# Substitutions in a minibinder against a Fusarium bulb-type lectin domain

Target, a bulb-type lectin domain-containing protein from Fusarium: MGRLDNDNWLYPGDSLTSESGSNEFRMQDDGKIAIYWEGEFVWQNTEDQRDDIKGVHLQDDGNFVLYTHDDEAVWASDTSGQGDEVYLVVQDDGNVVLYKGEDDEAEAVWATSTNQI

Starting minibinder, 92 residues: HKKKFKNGFGGGFGDFSEEELEYMFRRRIKVALRKNPNLTEKKLEKYFDDFAEDDYKFDPNYKVDEKLYKEHKKMFMKLVKELIKENKKARQ

In silico complex, binder last:
């Protein structure tokens, strides 16, 4: 449950939870994406609220992009060109990471750097 | 060519304003102190060094960004000192 596979969306109200249940990545109804450690807010992509957000998409080019209902990109991980083997993981240590490749070959290509203290 | 993958992973500290970064650092320290009120400055300093390492030290342009690392660590440790003091006062 802590993983978003390539070419999938999170829509407002959706979330991913780490395996332990401690950490949550939320696509919020206020248009922001945010990270919670045991229910406590610790990171957001922007301080600005929006009411026009369709969701966040992990695209088949590897980019993780927040879109309006008019398909305007308003935030991105900027990882286009990483390909269709990129996936998002909400980790038990609190970090949220885009990985490319599996198991011993996994390479982090983006992260929020939200490891718990 | 295209924009570089700066400050390590795209959600790194270099992509936020100083004000937004301070806000997020403050929240993380507050959450940590609520969970473990006896956390020390030394433990929190190690936390900063550990989680920030890839964002600052392994960036191909790290020499250029060494100033930024030092500035952000200084801000983080100022918040650590402030919040430990506030937490101790609130517990009396």
């Amino acid at each position: 449950m802590g993983r978003l596979d390539n070419d999938n969306w999170l829509y407002p109200g959706d979330s991913l939870t780490s395996e332990s249940g401690s950490n949550e990545f939320r696509m919020q109804d206020d248009g922001k994406i945010a990270i919670y450690w045991e229910g406590e807010f610790v990171w957001q992509n922007t301080e600005d609220q929006r009411d026009d957000i369709k969701g966040v998409h992990l695209q088949d080019d590897g980019n993780f992009v927040l879109y309006t209902h008019d398909d305007e990109a308003v935030w991105a991980s900027d990882t286009s060109g990483q390909g269709d083997e990129v996936y998002l993981v909400v980790q038990d240590d609190g970090n949220v990471v885009l990985y490319k490749g599996e198991d011993d070959e996994a390479e982090a290509v983006w992260a929020t750097s939200t490891n718990q203290i | 060519h295209k924009k570089k993958f700066k400050n390590g992973f795209g959600g790194g500290f270099g992509d936020f304003s100083e004000e937004e970064l301070e806000y997020m650092f403050r929240r993380r320290i507050k959450v940590a102190l609520r969970k473990n009120p006896n956390l020390t400055e030394k433990k929190l300093e190690k936390y900063f060094d550990d989680f920030a390492e890839d964002d600052y030290k392994f960036d191909p342009n790290y020499k250029v960004d060494e100033k930024l690392y030092k500035e952000h660590k200084k801000m983080f440790m100022k918040l650590v000192k402030e919040l430990i003091k506030e937490n101790k006062k609130a517990r009396q």

The site combines target strands rich in aromatic residues (Trp37, Phe41, Trp43, Trp75, Trp110) with loops carrying acidic Glu38 and Glu47 and a mostly polar stretch from Thr112 to Ile117. The binder's helix 1 lies along target Trp37 to Trp43, and its helix 2 meets target Asn115 and Ile117.

Every structure and binding outcome here is computed, and none is measured. Each mutant is built on and compared with the template, meaning the best design so far.

## 1. M24W and R28L

Say we engineer M24W and R28L into the binder. Gain, loss, or no real change in binding?

Result: A predicted loss. In the template's helix 1, Met24 rests on target Trp43, while Arg28 lies against target Trp37, Val42 and Thr114 and hydrogen-bonds to the Ser113 backbone. The mutant cannot be placed reliably. Tryptophan may be too bulky here, and leucine lacks arginine's reach and polar tip.

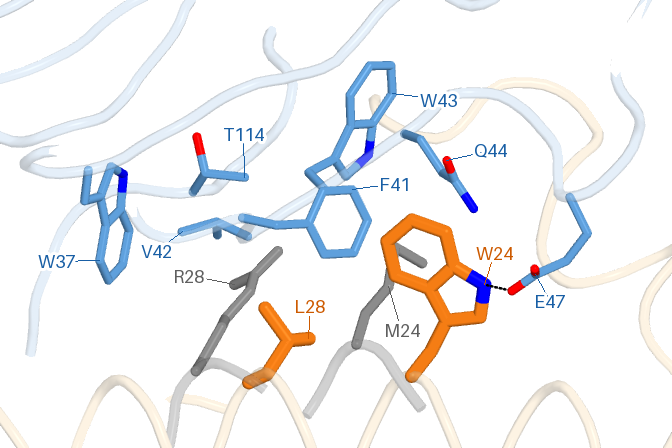
R28L and M24W near target Trp37, Val42 and Trp43, with old side chains gray, new ones orange and target residues blue. Throughout, dashed lines are the polar contacts of just the one model drawn; the description keeps to bonds found in a majority of the models.

## 2. L44M and Y47L

Which direction does binding move with L44M and Y47L?

Result: Downward, by prediction. Leu44 and Tyr47 in the binder's helix 2 both touch target Ile117, and Tyr47 hydrogen-bonds to the target's Asn115 backbone. No dependable complex emerges for the mutant. A leucine side chain cannot make that bond, which may contribute.

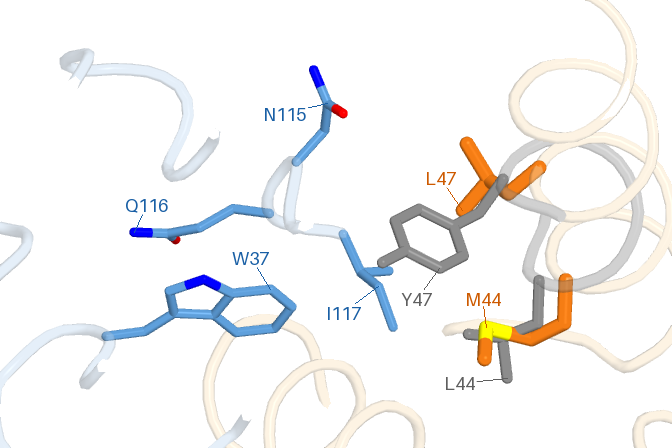
Y47L and L44M, overlaid on the template's pose, near target Asn115 and Ile117.

## 3. M24Y and K35Q

Do M24Y and K35Q give better affinity than the template has?

Result: No, poorer predicted affinity. The template's Met24 contacts target Trp43, and its Lys35 forms a salt bridge with target Glu38 and a hydrogen bond to Gln116. The mutant's placement is uncertain, so the larger ring at 24 and the missing charge at 35 are both possible causes.

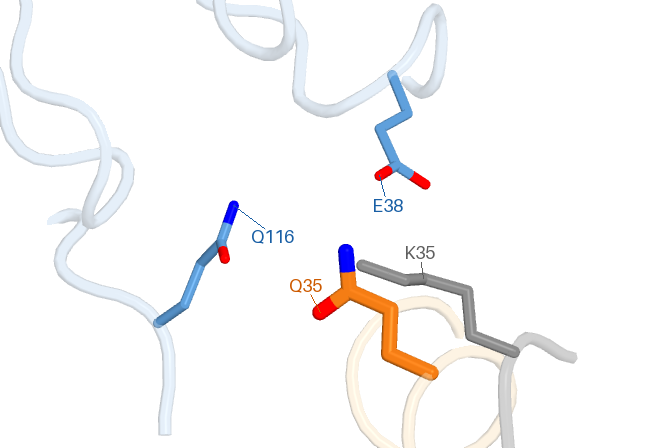
K35Q beside target Glu38 and Gln116.

## 4. E20D and Y23L

Is the E20D, Y23L mutant worse at binding than the template?

Result: No, it is predicted to be equivalent, and the template stays. The binder shifts. In helix 1, where Glu20 only grazes the target, Asp20 hydrogen-bonds to target Gln44 but sits near the like charge of Glu47. Binder Leu23 covers target Phe41 as Tyr23 does, suggesting that this contact needs no ring.

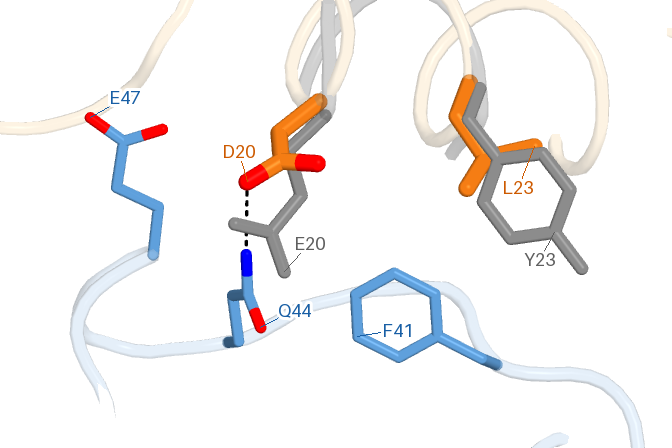
E20D and Y23L near target Phe41, Gln44 and Glu47, with the template overlaid on the new pose.

## 5. M24E and A32I

Suppose the binder carries M24E and A32I. Gain, loss, or no real change?

Result: A loss in predicted binding. In the template, Met24 meets target Trp43 and Ala32, also in helix 1, meets target Ile117. The mutant finds no convincing position. A carboxylate probably suits the tryptophan surface poorly, and isoleucine may crowd the space alanine fills.

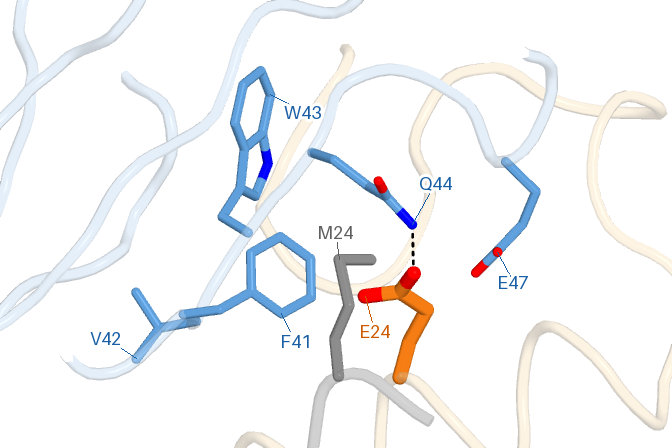
M24E near target Phe41, Val42 and Trp43.

## 6. G10L and D55T

Which way does binding move with G10L and D55T?

Result: Nowhere; the prediction stays about flat, and neither is kept. The binder's loop residue 10 skims target Ser77 and Trp110 as glycine, and Ala111 to Ser113 as leucine. In helix 2, Thr55 gives up Asp55's faint contact with target Ser113. Both positions appear peripheral in this template.

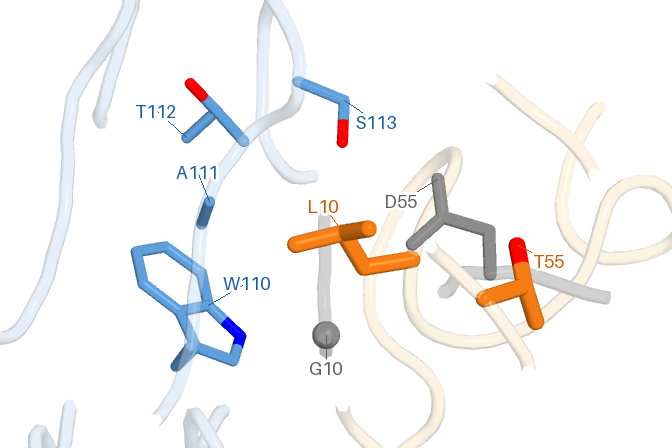
G10L and D55T near target Trp110 to Ser113, with the template overlaid on the new pose.

## 7. K3Y and R28M

Do K3Y and R28M improve on the template's affinity?

Result: No, computed affinity is poorer. The substitutions remove the salt bridge from binder loop residue Lys3 to target Asp78, and the group through which binder Arg28 bonds to the target's Ser113 backbone. Methionine might still cover target Trp37 and Val42, but the mutant's structure is too uncertain to tell.

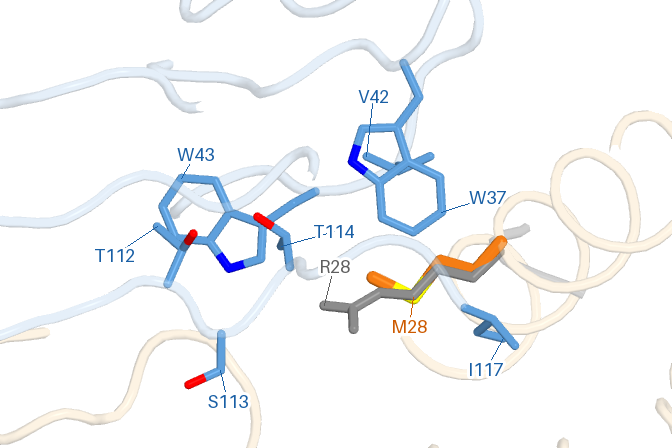
R28M among target Trp37, Val42, Ser113 and Thr114.

## 8. F9R and F51Y

Does the F9R, F51Y mutant bind worse than the template?

Result: No, it is predicted to be far better, and it becomes the template. In helix 2, Tyr51 settles against target Ser113, which Phe51 hardly reaches. In the binder's loop, Arg9 gives up Phe9's packing on target Trp110 and Ala111 and only brushes Asn45 and Trp75. Tyrosine's hydroxyl may suit the polar target loop, but these contacts do not explain so large a gain.

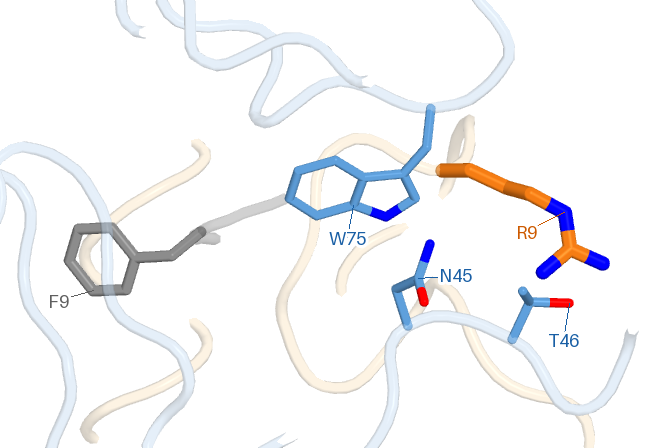
F9R near target Asn45 and Trp75, with the earlier binder overlaid on the new pose.

## 9. Y23N and F58W

Say we introduce Y23N and F58W. Gain, loss, or no real change in binding?

Result: No real change is predicted, so the template stands. The binder moves, and Asn23 loses Tyr23's contact with target Phe41. Binder loop residue Trp58 covers target Ala108 to Ala111, as Phe58 does, and adds a hydrogen bond to Ser113. The effects may offset each other, or both may be small.

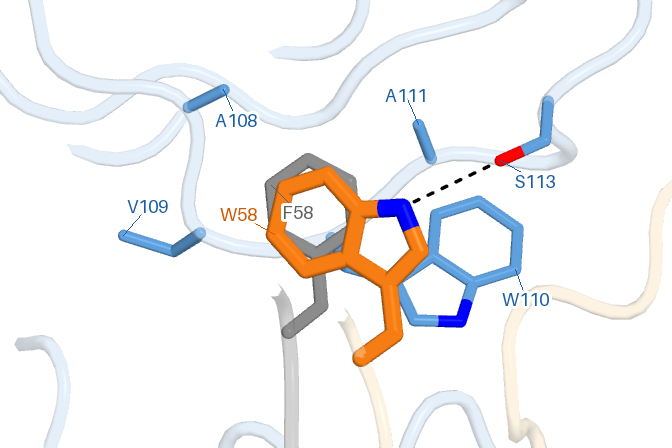
F58W beside target Ala108 to Ala111 and Ser113.

## 10. Y47F and D55L

Where does binding go with Y47F and D55L?

Result: Sharply downward in the prediction. Binder Phe47 still touches target Ile117 but has no hydroxyl to bond to the Asn115 backbone. Binder Leu55 just grazes target Ser113, while Asp55 has no lasting contact in this template. The missing hydrogen bond is a plausible cause, though D55L may share the blame.

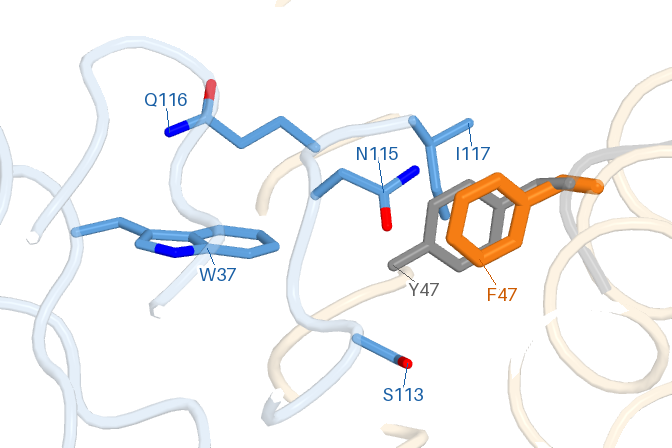
Y47F near target Asn115 and Ile117.

## 11. R9F and R34S

Do R9F and R34S give better affinity than the template has?

Result: No, far poorer predicted affinity. The template's Arg9 only brushes target Asn45 and Trp75, and its Arg34, in helix 1, hardly reaches target Glu40. Even so, the mutant has no reliable placement. Losing positive charge near an acidic site may matter, but such light contacts leave the drop unexplained.

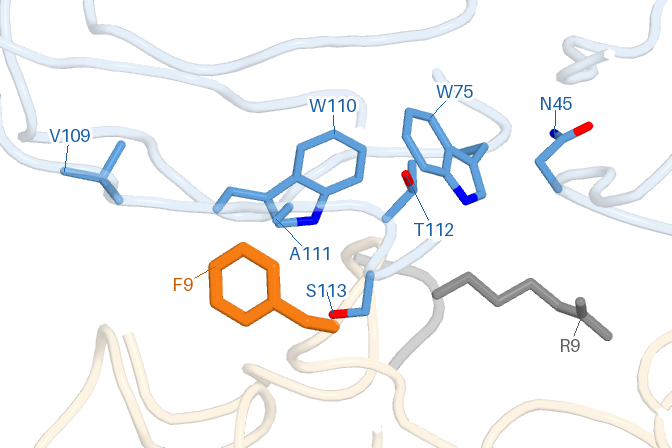
R9F, overlaid on the template's pose, near target Asn45, Trp75 and Trp110.

## 12. G11V, M24S, R27V and R28V

Is a mutant with G11V, M24S, R27V and R28V worse at binding than the template?

Result: Yes, far worse by prediction. The template's Met24, Arg27 and Arg28 together cover target Trp37 and Phe41 to Trp43, with Arg27 also pairing with target Glu40. Its loop residue Gly11 skims target Trp75, Ala76 and Trp110. The mutant yields no trustworthy complex, perhaps because shorter side chains strip much of helix 1's contact face.

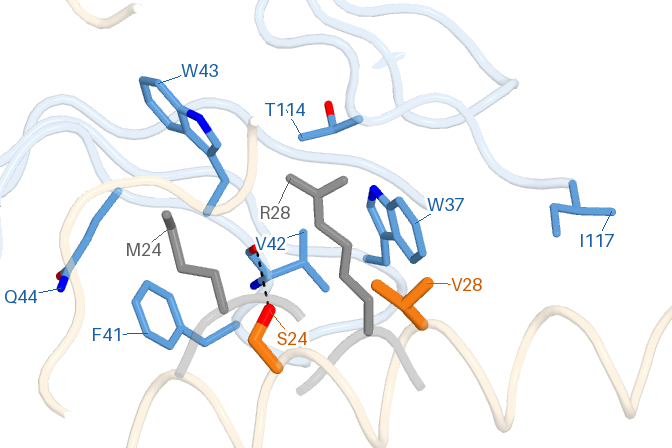
R28V and M24S near target Trp37, Phe41, Val42 and Trp43.

## 13. K6N and R27N

Suppose we make K6N and R27N. Gain, loss, or no real change in binding?

Result: A predicted gain, and both enter the template. Binder Asn27 keeps Arg27's hydrogen bond to the target's Phe41 backbone, without the packing on Phe41 or the salt bridge to Glu40. Binder loop residue 6 has no stable contact in either form.

The binder shifts, bringing its Phe16 against target Thr46 and Glu47 and its Ser17 backbone into a hydrogen bond with Glu47, while its Arg28 lets go of target Ser113 and Thr114. The shorter asparagine may permit a better overall seating.

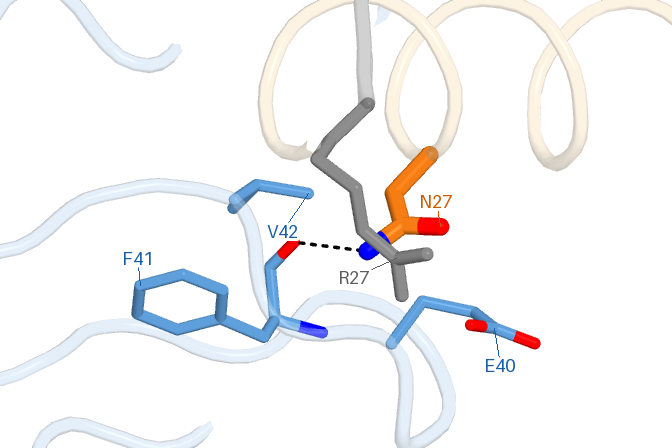
R27N beside target Glu40, Phe41 and Val42.

## 14. R9F, Y23L, V31F and Y51K

Which direction does binding move with R9F, Y23L, V31F and Y51K?

Result: Upward, as modelled, and this mutant becomes the template. In helix 1, Phe31 keeps Val31's contacts with target Trp37 and Glu38 and trades Glu40 for Gln116, while binder Leu23 stays on target Phe41. Binder Lys51 hydrogen-bonds to target Asn115, replacing Tyr51's packing on Ser113. Binder Phe9 loses even Arg9's glancing contacts.

The pose shifts, and binder Phe5 gains target Trp43 and Trp110. The added aromatic packing may help, but no single substitution can take the credit.

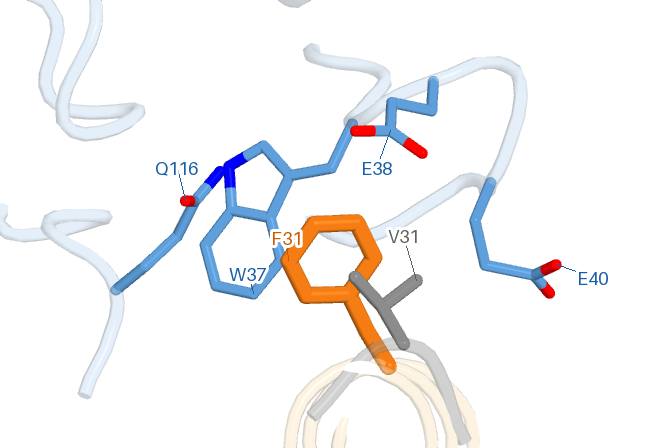
V31F near target Trp37, Glu38 and Gln116.

## 15. F5V and F31M

Do F5V and F31M raise affinity above the template's?

Result: No, predicted affinity is poorer. In the binder's loop, Phe5 nestles against target Trp43, Trp75 and Trp110, whereas Val5 makes no lasting contact. Binder Met31 keeps target Trp37 and Glu38 but loses Gln116. Valine is probably too short to reach the tryptophan cluster.

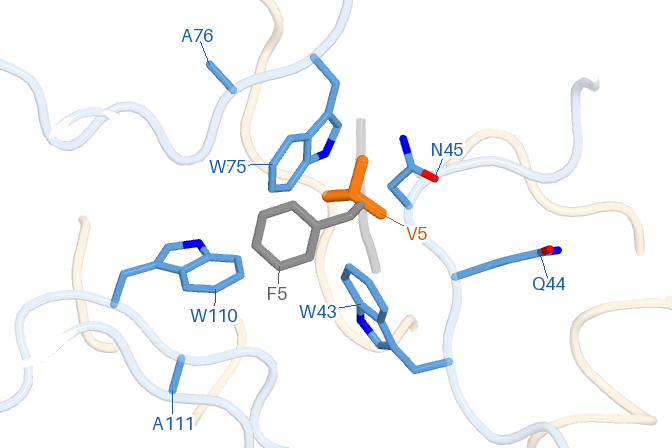
F5V near target Trp43, Trp75 and Trp110.

## 16. F5N, N6V, F31Y and F58K

Does a mutant with F5N, N6V, F31Y and F58K bind worse than the template?

Result: Yes, it is predicted to be worse. Binder Asn5 leaves the target's tryptophans, and Lys58 exchanges Phe58's packing on target Ala108 to Ala111 for hydrogen bonds to Ser113 and the Ala111 backbone. Binder Tyr31 keeps Phe31's contacts and adds a bond to target Gln116, while Val6 merely grazes target Asn45. The new polar bonds apparently do not repay the lost aromatic packing.

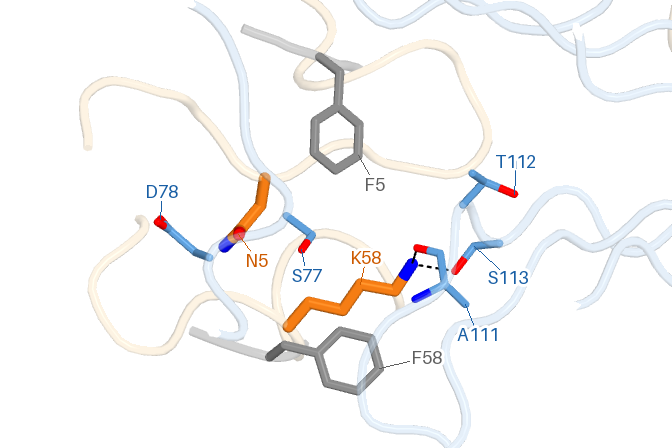
F5N and F58K near target Ser77, Asp78, Ala111 and Ser113, with the template overlaid on the new pose.

## 17. Y47R and F58L

Say we engineer in Y47R and F58L. Gain, loss, or no real change in binding?

Result: A large predicted loss. Binder Arg47 still touches target Ile117 but bonds to that residue's backbone instead of Asn115's. Binder Leu58 loses hold of target Ala108 to Ala111, and in the shifted pose binder Phe5 leaves target Trp43. Position 58 may need a ring's breadth as well as hydrophobicity.

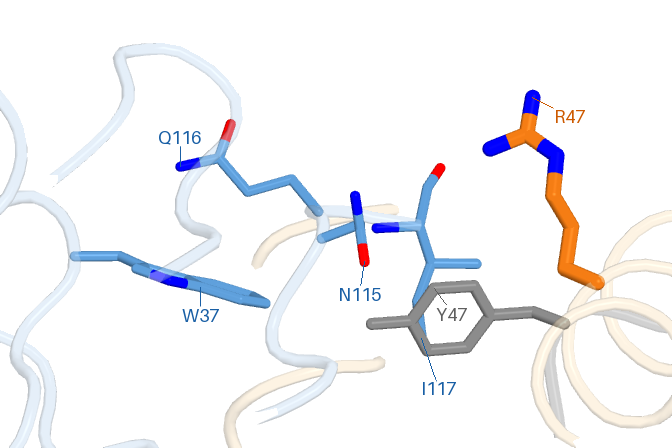
Y47R near target Asn115, Gln116 and Ile117.

## 18. N27H and Y47I

Which way does binding move with N27H and Y47I?

Result: Steeply downward, by prediction. Binder His27 contacts and hydrogen-bonds to target Glu40, abandoning Asn27's bond to the Phe41 backbone. Binder Ile47 retains target Ile117 but cannot bond to Asn115. Losing these backbone anchors may explain why the binder shifts and its Phe5 and Phe16 shed contacts.

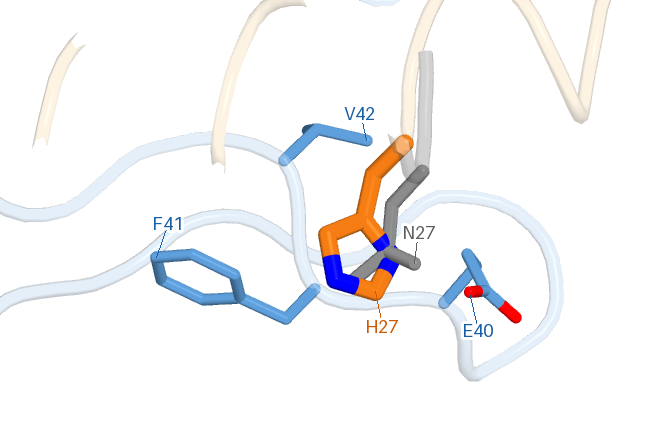
N27H beside target Glu40 and Phe41.

## 19. N7S and Y47V

Do N7S and Y47V give better affinity than the template has?

Result: No, poorer computed affinity. Binder loop residue 7 only skims the target as either asparagine or serine. Binder Val47 keeps target Ile117 but lacks the bond to Asn115, and as the pose changes binder Phe5 slips off target Trp43 and Trp75. Touching Ile117 alone again seems insufficient.

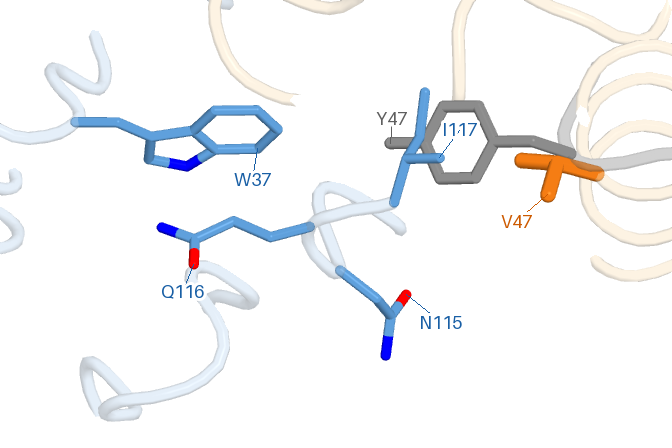
Y47V near target Asn115 and Ile117.

## What does this target want from a binder?

Mutant 14 is the overall best, with a confidently modelled interface and far better predicted binding than the start. It carries K6N, Y23L, R27N, V31F and F51K, with position 9 back at phenylalanine.

Final sequence: HKKKFNNGFGGGFGDFSEEELELMFRNRIKFALRKNPNLTEKKLEKYFDDKAEDDYKFDPNYKVDEKLYKEHKKMFMKLVKELIKENKKARQ

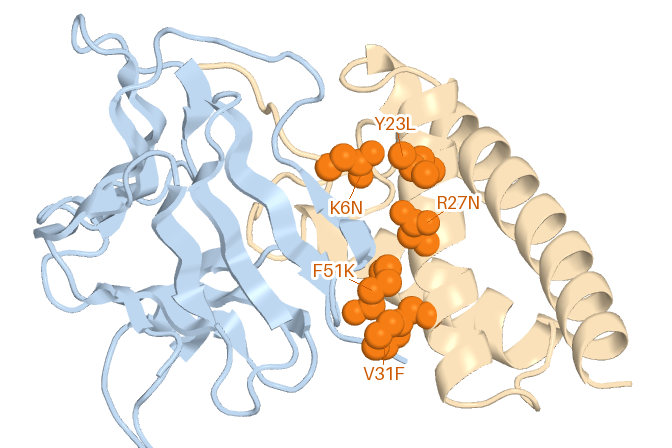
The final complex, with the target pale blue, the binder pale orange and side chains that differ from the start as orange spheres.

Because every mutant combines substitutions, the preferences at single positions are inferences. The predictions favor aromatic rings in the binder's loops: Phe5 against target Trp43, Trp75 and Trp110, and phenylalanine or tryptophan at 58 over target Ala108 to Ala111. Binder Phe16, never varied, covers target Gln44 to Glu47.

In helix 2 they favor Tyr47, which both touches target Ile117 and bonds to the Asn115 backbone. Every mutant replacing it fares worse. Tyrosine or lysine at 51 appears to suit the neighboring polar target loop.

In helix 1 they favor flexible Met24 on target Phe41 to Trp43, long Arg28 across target Trp37 and Val42, compact Asn27 bonding to the target's Phe41 backbone, and Phe31 against target Trp37. Binder Arg34 and Lys35 pair with target Glu38, and position 23 tolerates several side chains.

The predictions disfavor small or polar residues at binder positions 5 and 58, replacements for Met24, Arg28 or Tyr47, and trading broad aromatic packing for extra hydrogen bonds.